# Fitting a nanobody to a cupin domain

A surface made largely of β-strands poses a chemical problem: greasy side chains, charges and backbone groups lie close together, and a binder must cover the first while finding partners for the rest. Here that surface belongs to a cupin domain-containing protein from Propionibacteriales, and the binder is a nanobody. All structures and binding outcomes below come from computation, not experiment.

Target: MSPAATRVLDTAAPVPTAPLDPGTVLAGAPAAGSRALAAVSGVEVGVWEMTPGTATDVEVDEVFVVLSGAASVTFDDGEQVELGPGSVVRLRAGEHTTWVVHETIRKIYVA

Starting nanobody: DVQLVESGGGLVQPGGSLRLSCAASESTFSISLMAWYRQGPGEQRELVAVIAANGRAYYADSVKGRFTISRDNAKNMVYLLMSNLRPEDTAVYYCNRKGGQPWGQGTQVTVSS

Numbering is sequential along each chain and follows no antibody scheme. Every edit is in the nanobody, and each round builds on the current lead, initially the starting design.

## Round 1: T28L, I31T, R97N

How does this variant stack up against the current lead on predicted binding?

Result: Behind it. In CDR1, I31 lies against target A36, A38 and A39, whereas threonine only grazes that area; position 28 loses a faint contact. In CDR3, asparagine gives up R97's hydrogen bonds to target S34 and salt bridge to target E44. The pose shifts, and no single edit can be blamed.

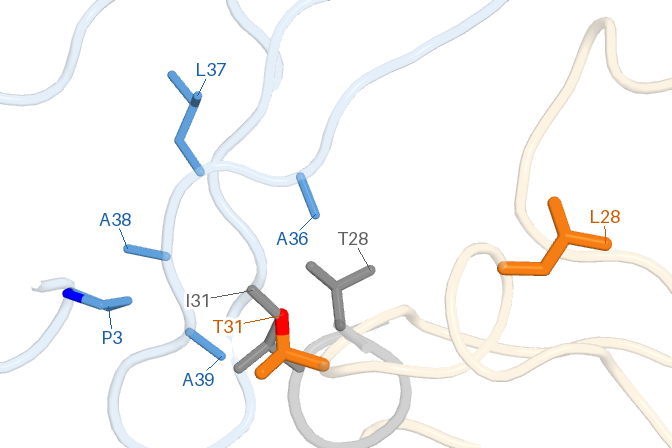
I31T and T28L beside target A36, A38 and A39, with old side chains gray, new ones orange and target residues blue. These views use one predicted model apiece and draw its polar contacts as dashes; the discussion ignores those that don't recur across predictions.

## Round 2: N54S

Is N54S a predicted gain, loss or neutral change?

Result: Neutral, so the lead stays. Both residues at this CDR2 position touch target G42 and bond to it backbone to backbone, which probably explains the tolerance.

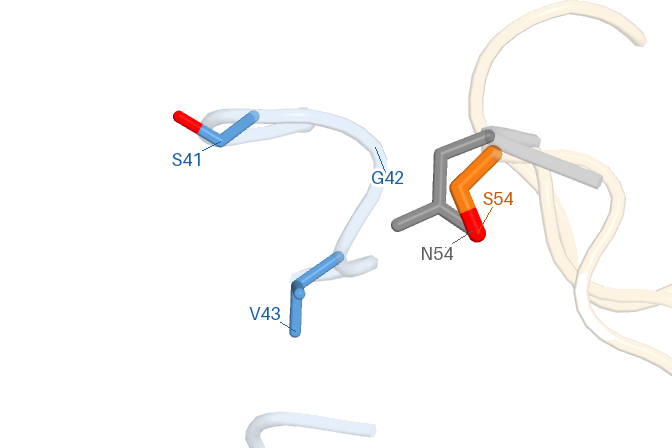
N54S beside target S41, G42 and V43.

## Round 3: L33G, K98R

Is this pair neutral for predicted binding?

Result: No, it's beneficial, and becomes the current lead. In CDR1, glycine keeps the backbone hydrogen bond to target E44 but surrenders contact with target A111. In CDR3, arginine trades lysine's bonds to target D57 and V58 for contact with target V60 and hydrogen bonds to target S34 and A111. Removing leucine may make room for arginine, though neither edit is tested alone.

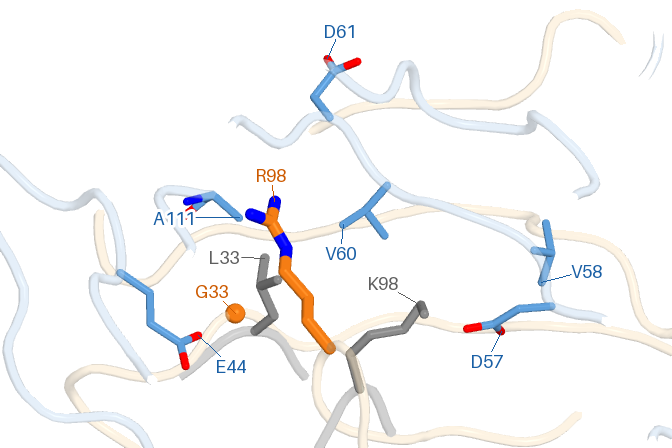
K98R and L33G among target E44, D57, V60 and A111.

## Round 4: I31Q, S32N

How does this variant compare with the current lead in predicted binding?

Result: Far behind it. Before the edits, I31 covers the target's alanine patch and S32 skims target A36 and E44. Polar glutamine may suit that patch poorly, but the variant cannot be placed reliably, so its contacts are unknown.

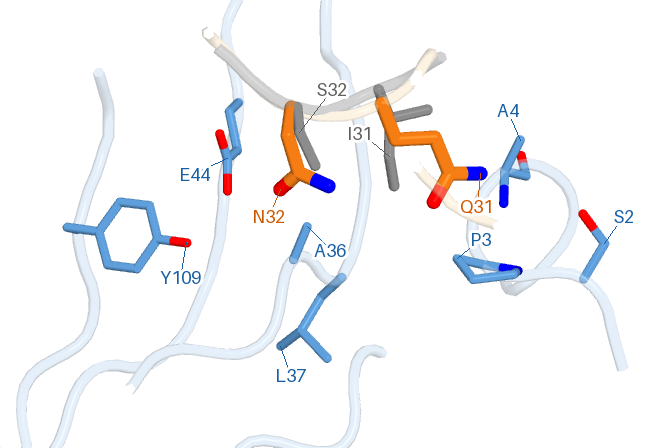
I31Q and S32N laid onto the earlier design's pose, near target A36, L37 and E44.

## Round 5: V50L, R97N

Does the prediction show a gain, a loss or neither?

Result: A large loss. Leucine at CDR2 position 50 meets target V60 just as valine does, while N97 loses arginine's hydrogen bonds to target S34. Those bonds are the likelier cause, although V50L may contribute.

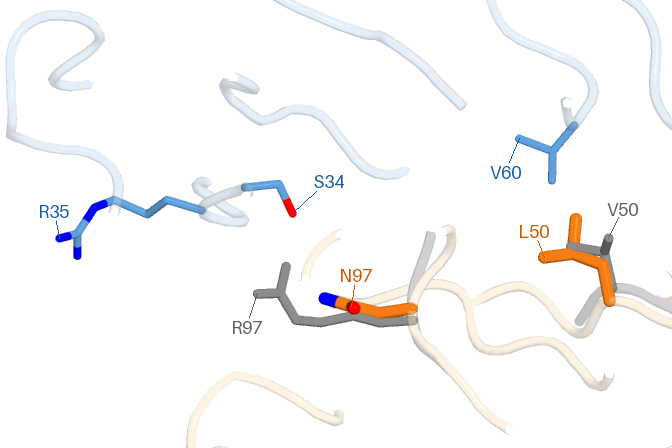
R97N and V50L near target S34, R35 and V60.

## Round 6: I31Y, V50Y, N54Q

Is modelled binding indifferent to these edits?

Result: No, they're strongly detrimental. Y31 extends across the alanine patch to target P3 and L37, while Y50 and Q54 retain target V60 and G42. Elsewhere, nanobody Y37, L47 and Q101 lose contacts, hinting that the added bulk disturbs the fit.

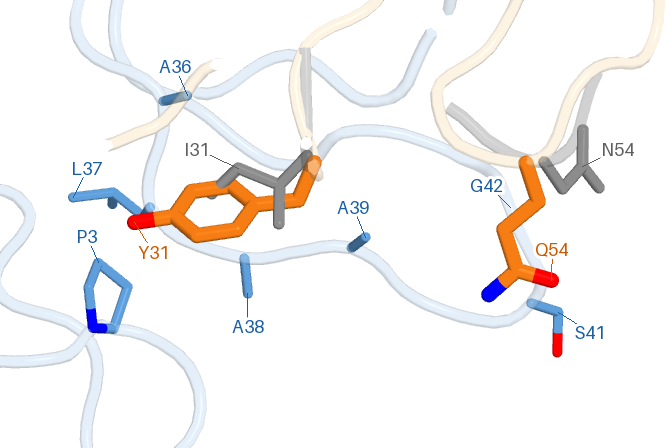
I31Y and N54Q near target P3, A36, A39 and G42.

## Round 7: N54H, Y58W

Where is this variant predicted to stand against the current lead?

Result: Far behind it. In CDR2, H54 still touches target G42, and W58 replaces tyrosine against target A93. The contacts do not explain the drop.

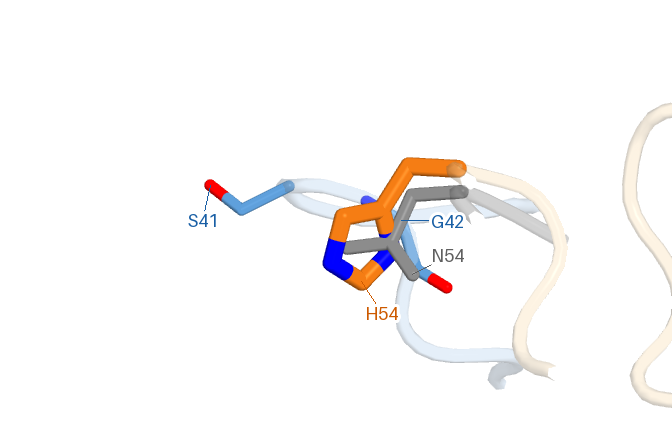
N54H beside target S41 and G42.

## Round 8: G99H

Should G99H be called a gain, a loss or neutral for computed binding?

Result: A gain, and it is carried forward. Glycine at this CDR3 position hardly reaches the target. Histidine nestles against target W48, K107 and Y109, hydrogen-bonds to target E62 and K107, and adds a backbone bond to target S34. A ring that can both donate and accept hydrogen bonds plausibly suits this aromatic, charged pocket.

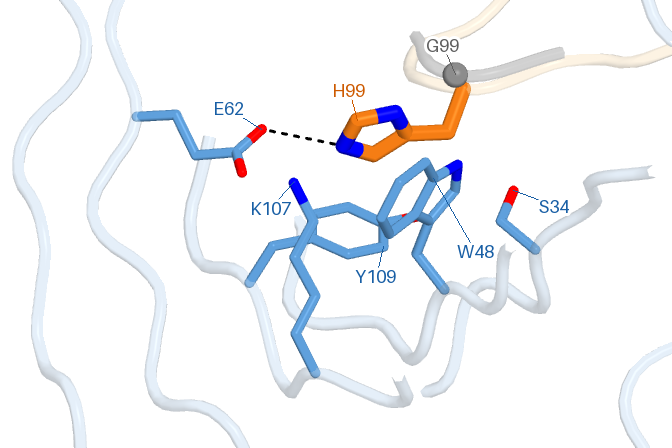
G99H among target S34, W48, E62, K107 and Y109.

## Round 9: S32Y

Is S32Y predicted to leave binding unchanged?

Result: No, it's very detrimental. Tyrosine turns serine's light touch on target A36 into firm contact, but nanobody H99 loses its packing against target K107. The large ring may unsettle CDR3.

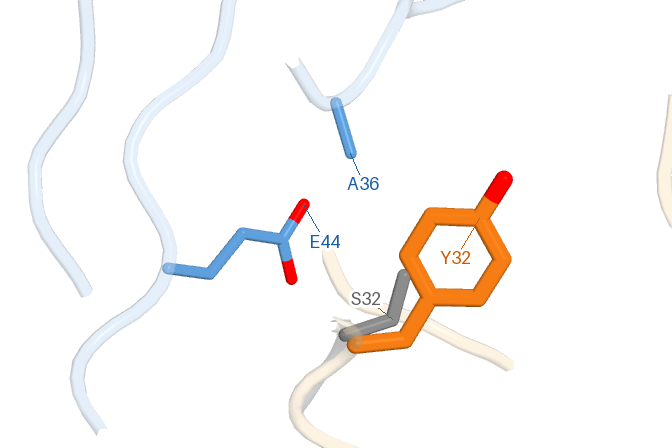
S32Y near target A36 and E44.

## Round 10: H99D

How does H99D measure up to the current lead in modelled binding?

Result: Far behind it. Aspartate still touches target W48 but loses histidine's hydrogen bonds and sits near target D57, E59 and E62. Repulsion from that acidic cluster probably compounds the loss of the ring.

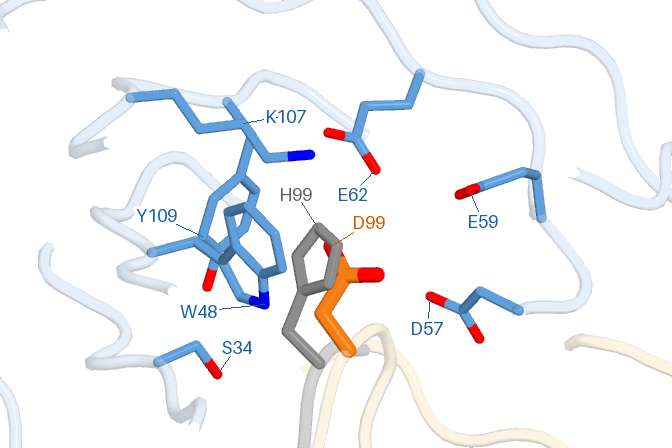
H99D among target W48, D57, E59 and E62.

## Round 11: Q101G

Gain, loss or neutral: what is predicted for Q101G?

Result: A large loss. This CDR3 glutamine only brushes the target loop from A18 to D21, and glycine makes no lasting contact. Framework residues Q44 and R45 also let go of target H96. Such light direct contact hardly explains the drop; glycine may loosen CDR3.

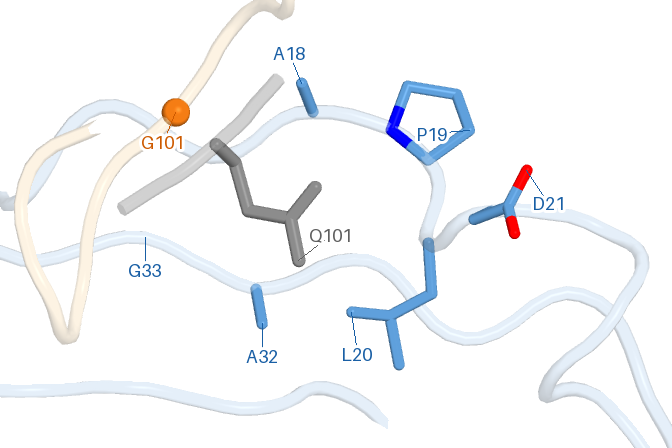
Q101G beside target A18, P19, L20 and D21.

## Round 12: I31F, R98P

Are these edits neutral for computed binding?

Result: No, they're detrimental. Phenylalanine keeps the alanine patch, exchanging target L37 for P3. Proline retains target V60 but loses the salt bridges that R98 makes to target E59 and E62 in the current lead, along with contact with target Y109 and A111. Either edit could be responsible.

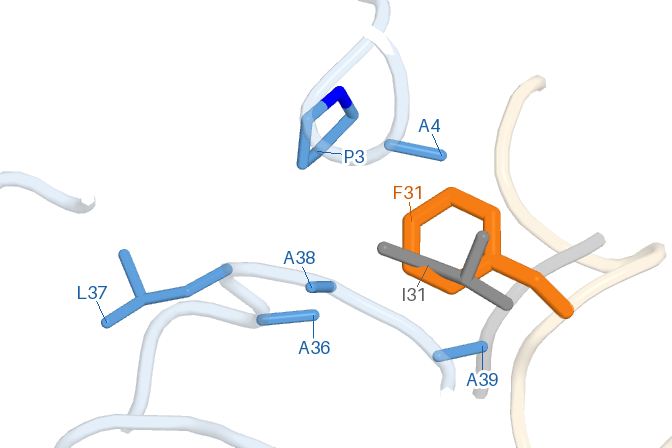
I31F near target P3, A36, A38 and A39.

## Round 13: G33N, A52Y

How does predicted binding compare with the current lead's?

Result: It falls far behind. N33 keeps the backbone bond to target E44 and adds a bond to target A111. In CDR2, A52 skims target G42, whereas tyrosine engages target D61. However, framework contacts with target H96 and A93 disappear, suggesting that the new bonds come at the expense of the wider fit.

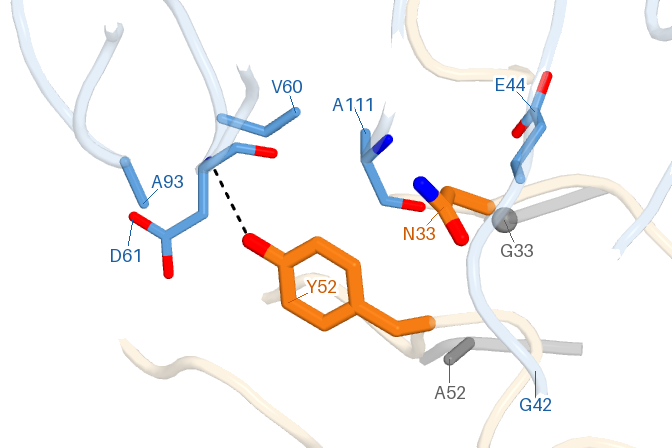
A52Y and G33N near target G42, E44, D61 and A111.

## Round 14: R97I, R98D

Does this pair count as a predicted gain, loss or neutral change?

Result: A large loss. The arginines being replaced bond to target S34, E59 and E62. Isoleucine's side chain cannot hydrogen-bond, and aspartate could repel the target's acids, but the variant's placement is too uncertain to confirm either explanation.

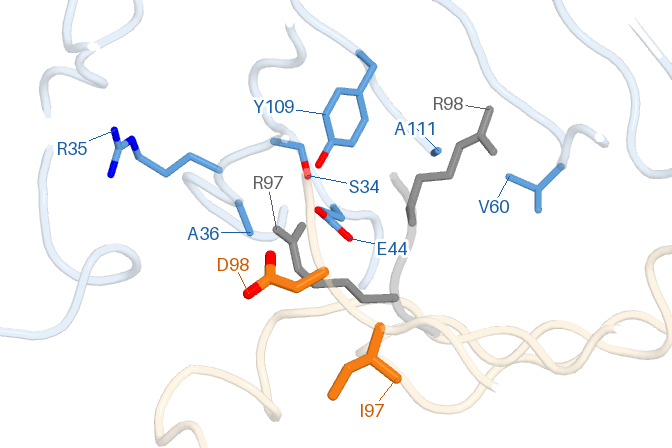
R98D and R97I laid onto the earlier design's pose, near target S34, E44 and Y109.

## Round 15: S32L, A52G, R98N

Is this combination neutral in the binding prediction?

Result: No, it's beneficial, and becomes the current lead. Positions 32 and 52 remain in only faint contact with the target. Asparagine gives up arginine's salt bridges but hydrogen-bonds to target E44 and, through its backbone, to target S34. It also removes a positive charge near target K107. Position 98 changes most visibly, yet the credit belongs to the set.

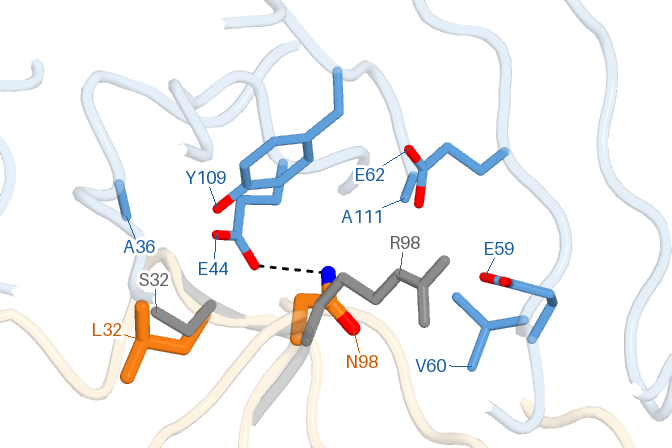
R98N and S32L near target A36, E44, E59 and E62.

## Round 16: A53L, R97T, P102D

Where does the binding prediction place this variant against the current lead?

Result: Far behind it. In CDR2, L53 keeps alanine's backbone bond to target G42 and reaches target A39. T97 loses the bond to target S34, and CDR3 position 102 has no stable contact before or after. The pose moves, and nanobody N98 also releases target S34; the edits' effects cannot be separated.

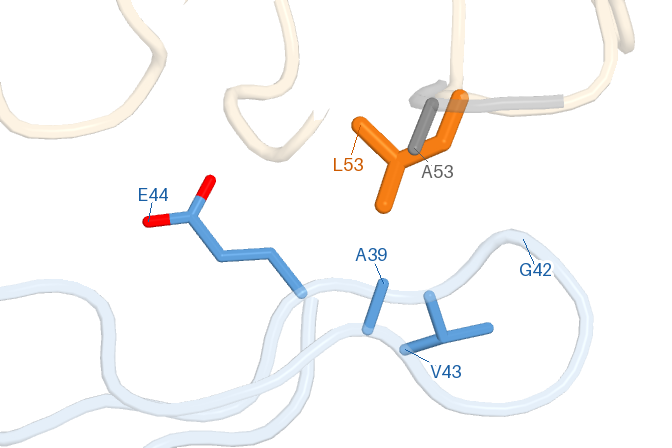
A53L beside target A39, G42 and E44.

## Round 17: A53F

Is A53F a gain, a loss or neutral in the model?

Result: A large loss. Phenylalanine reaches target A39 but forfeits the backbone bond to target G42, and nanobody N54 and N98 lose their bonds to target S41 and S34. The ring probably prevents CDR2 from lying close.

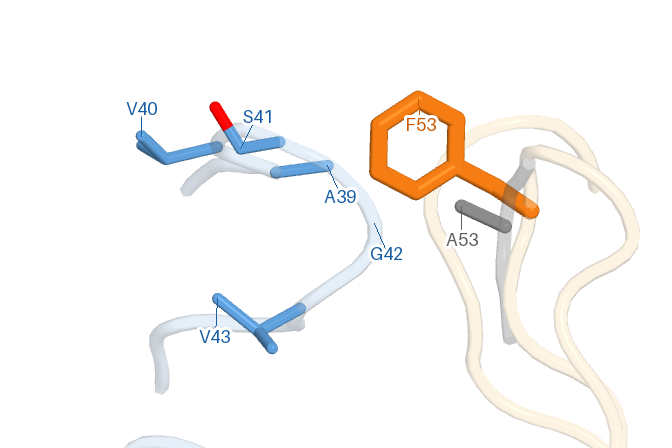
A53F beside target A39, S41 and G42.

## Round 18: N98E

Is N98E neutral as far as predicted binding goes?

Result: No, it's detrimental. Glutamate touches target V60 and A111 but loses asparagine's bonds to target S34 and E44. It also sits close to that same E44, where like charges probably repel.

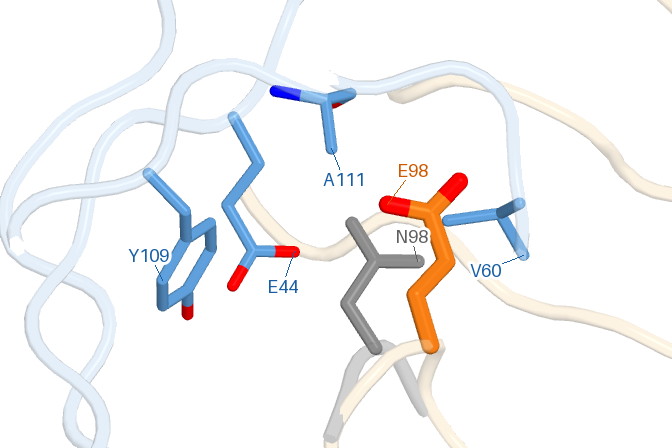
N98E among target E44, V60 and A111.

## Round 19: N98F

How does N98F stack up against the current lead on predicted binding?

Result: Roughly level, so the lead stays. Phenylalanine loses the same hydrogen bonds but rests against target E44, V60 and A111. Uncharged packing appears to compensate, suggesting that charge contributes to glutamate's poorer showing.

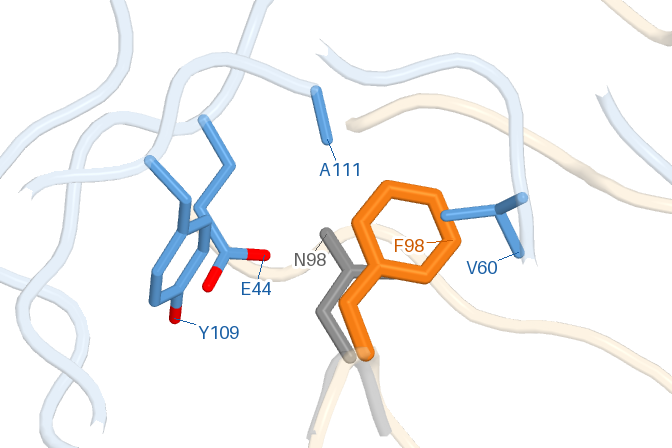
N98F among target E44, V60, Y109 and A111.

## The resulting nanobody

The best design overall comes from round 15 and differs from the start by S32L, L33G, A52G, K98N and G99H. Its predicted binding is far better than the starting design's, and its interface is modelled with confidence.

Final nanobody: DVQLVESGGGLVQPGGSLRLSCAASESTFSILGMAWYRQGPGEQRELVAVIGANGRAYYADSVKGRFTISRDNAKNMVYLLMSNLRPEDTAVYYCNRNHGQPWGQGTQVTVSS

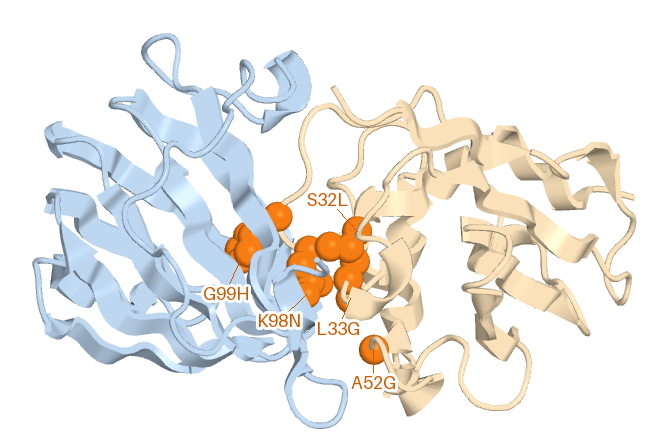
The final complex, with the target pale blue, the nanobody pale orange and side chains that differ from the start as orange spheres.

## What does this target want from a binder?

In CDR3, the predictions favor histidine at 99 against target W48, E62 and Y109, and arginine at 97 bonding to target S34. Every variant lacking R97 fares worse, though all carry other edits. Position 98 accommodates arginine, asparagine or phenylalanine, while Q101 is worth keeping despite its modest contact.

In CDR1 and CDR2, they favor isoleucine at 31 over the target's alanine patch, and small residues at 33, 52 and 53 that plausibly let backbone bonds form with target E44 and G42. Asparagine or serine serves at 54. Nanobody Y37, L47, V50 and Y58 supply hydrophobic cover around target V58, V60 and A93, while framework Q44 and R45 hold target H96 and R45 pairs with target D21.

The predictions disfavor acids at 98 or 99, aromatic bulk at 32 or 53, and glycine at 101. A new local contact is of little use if the rest of the interface loosens to allow it.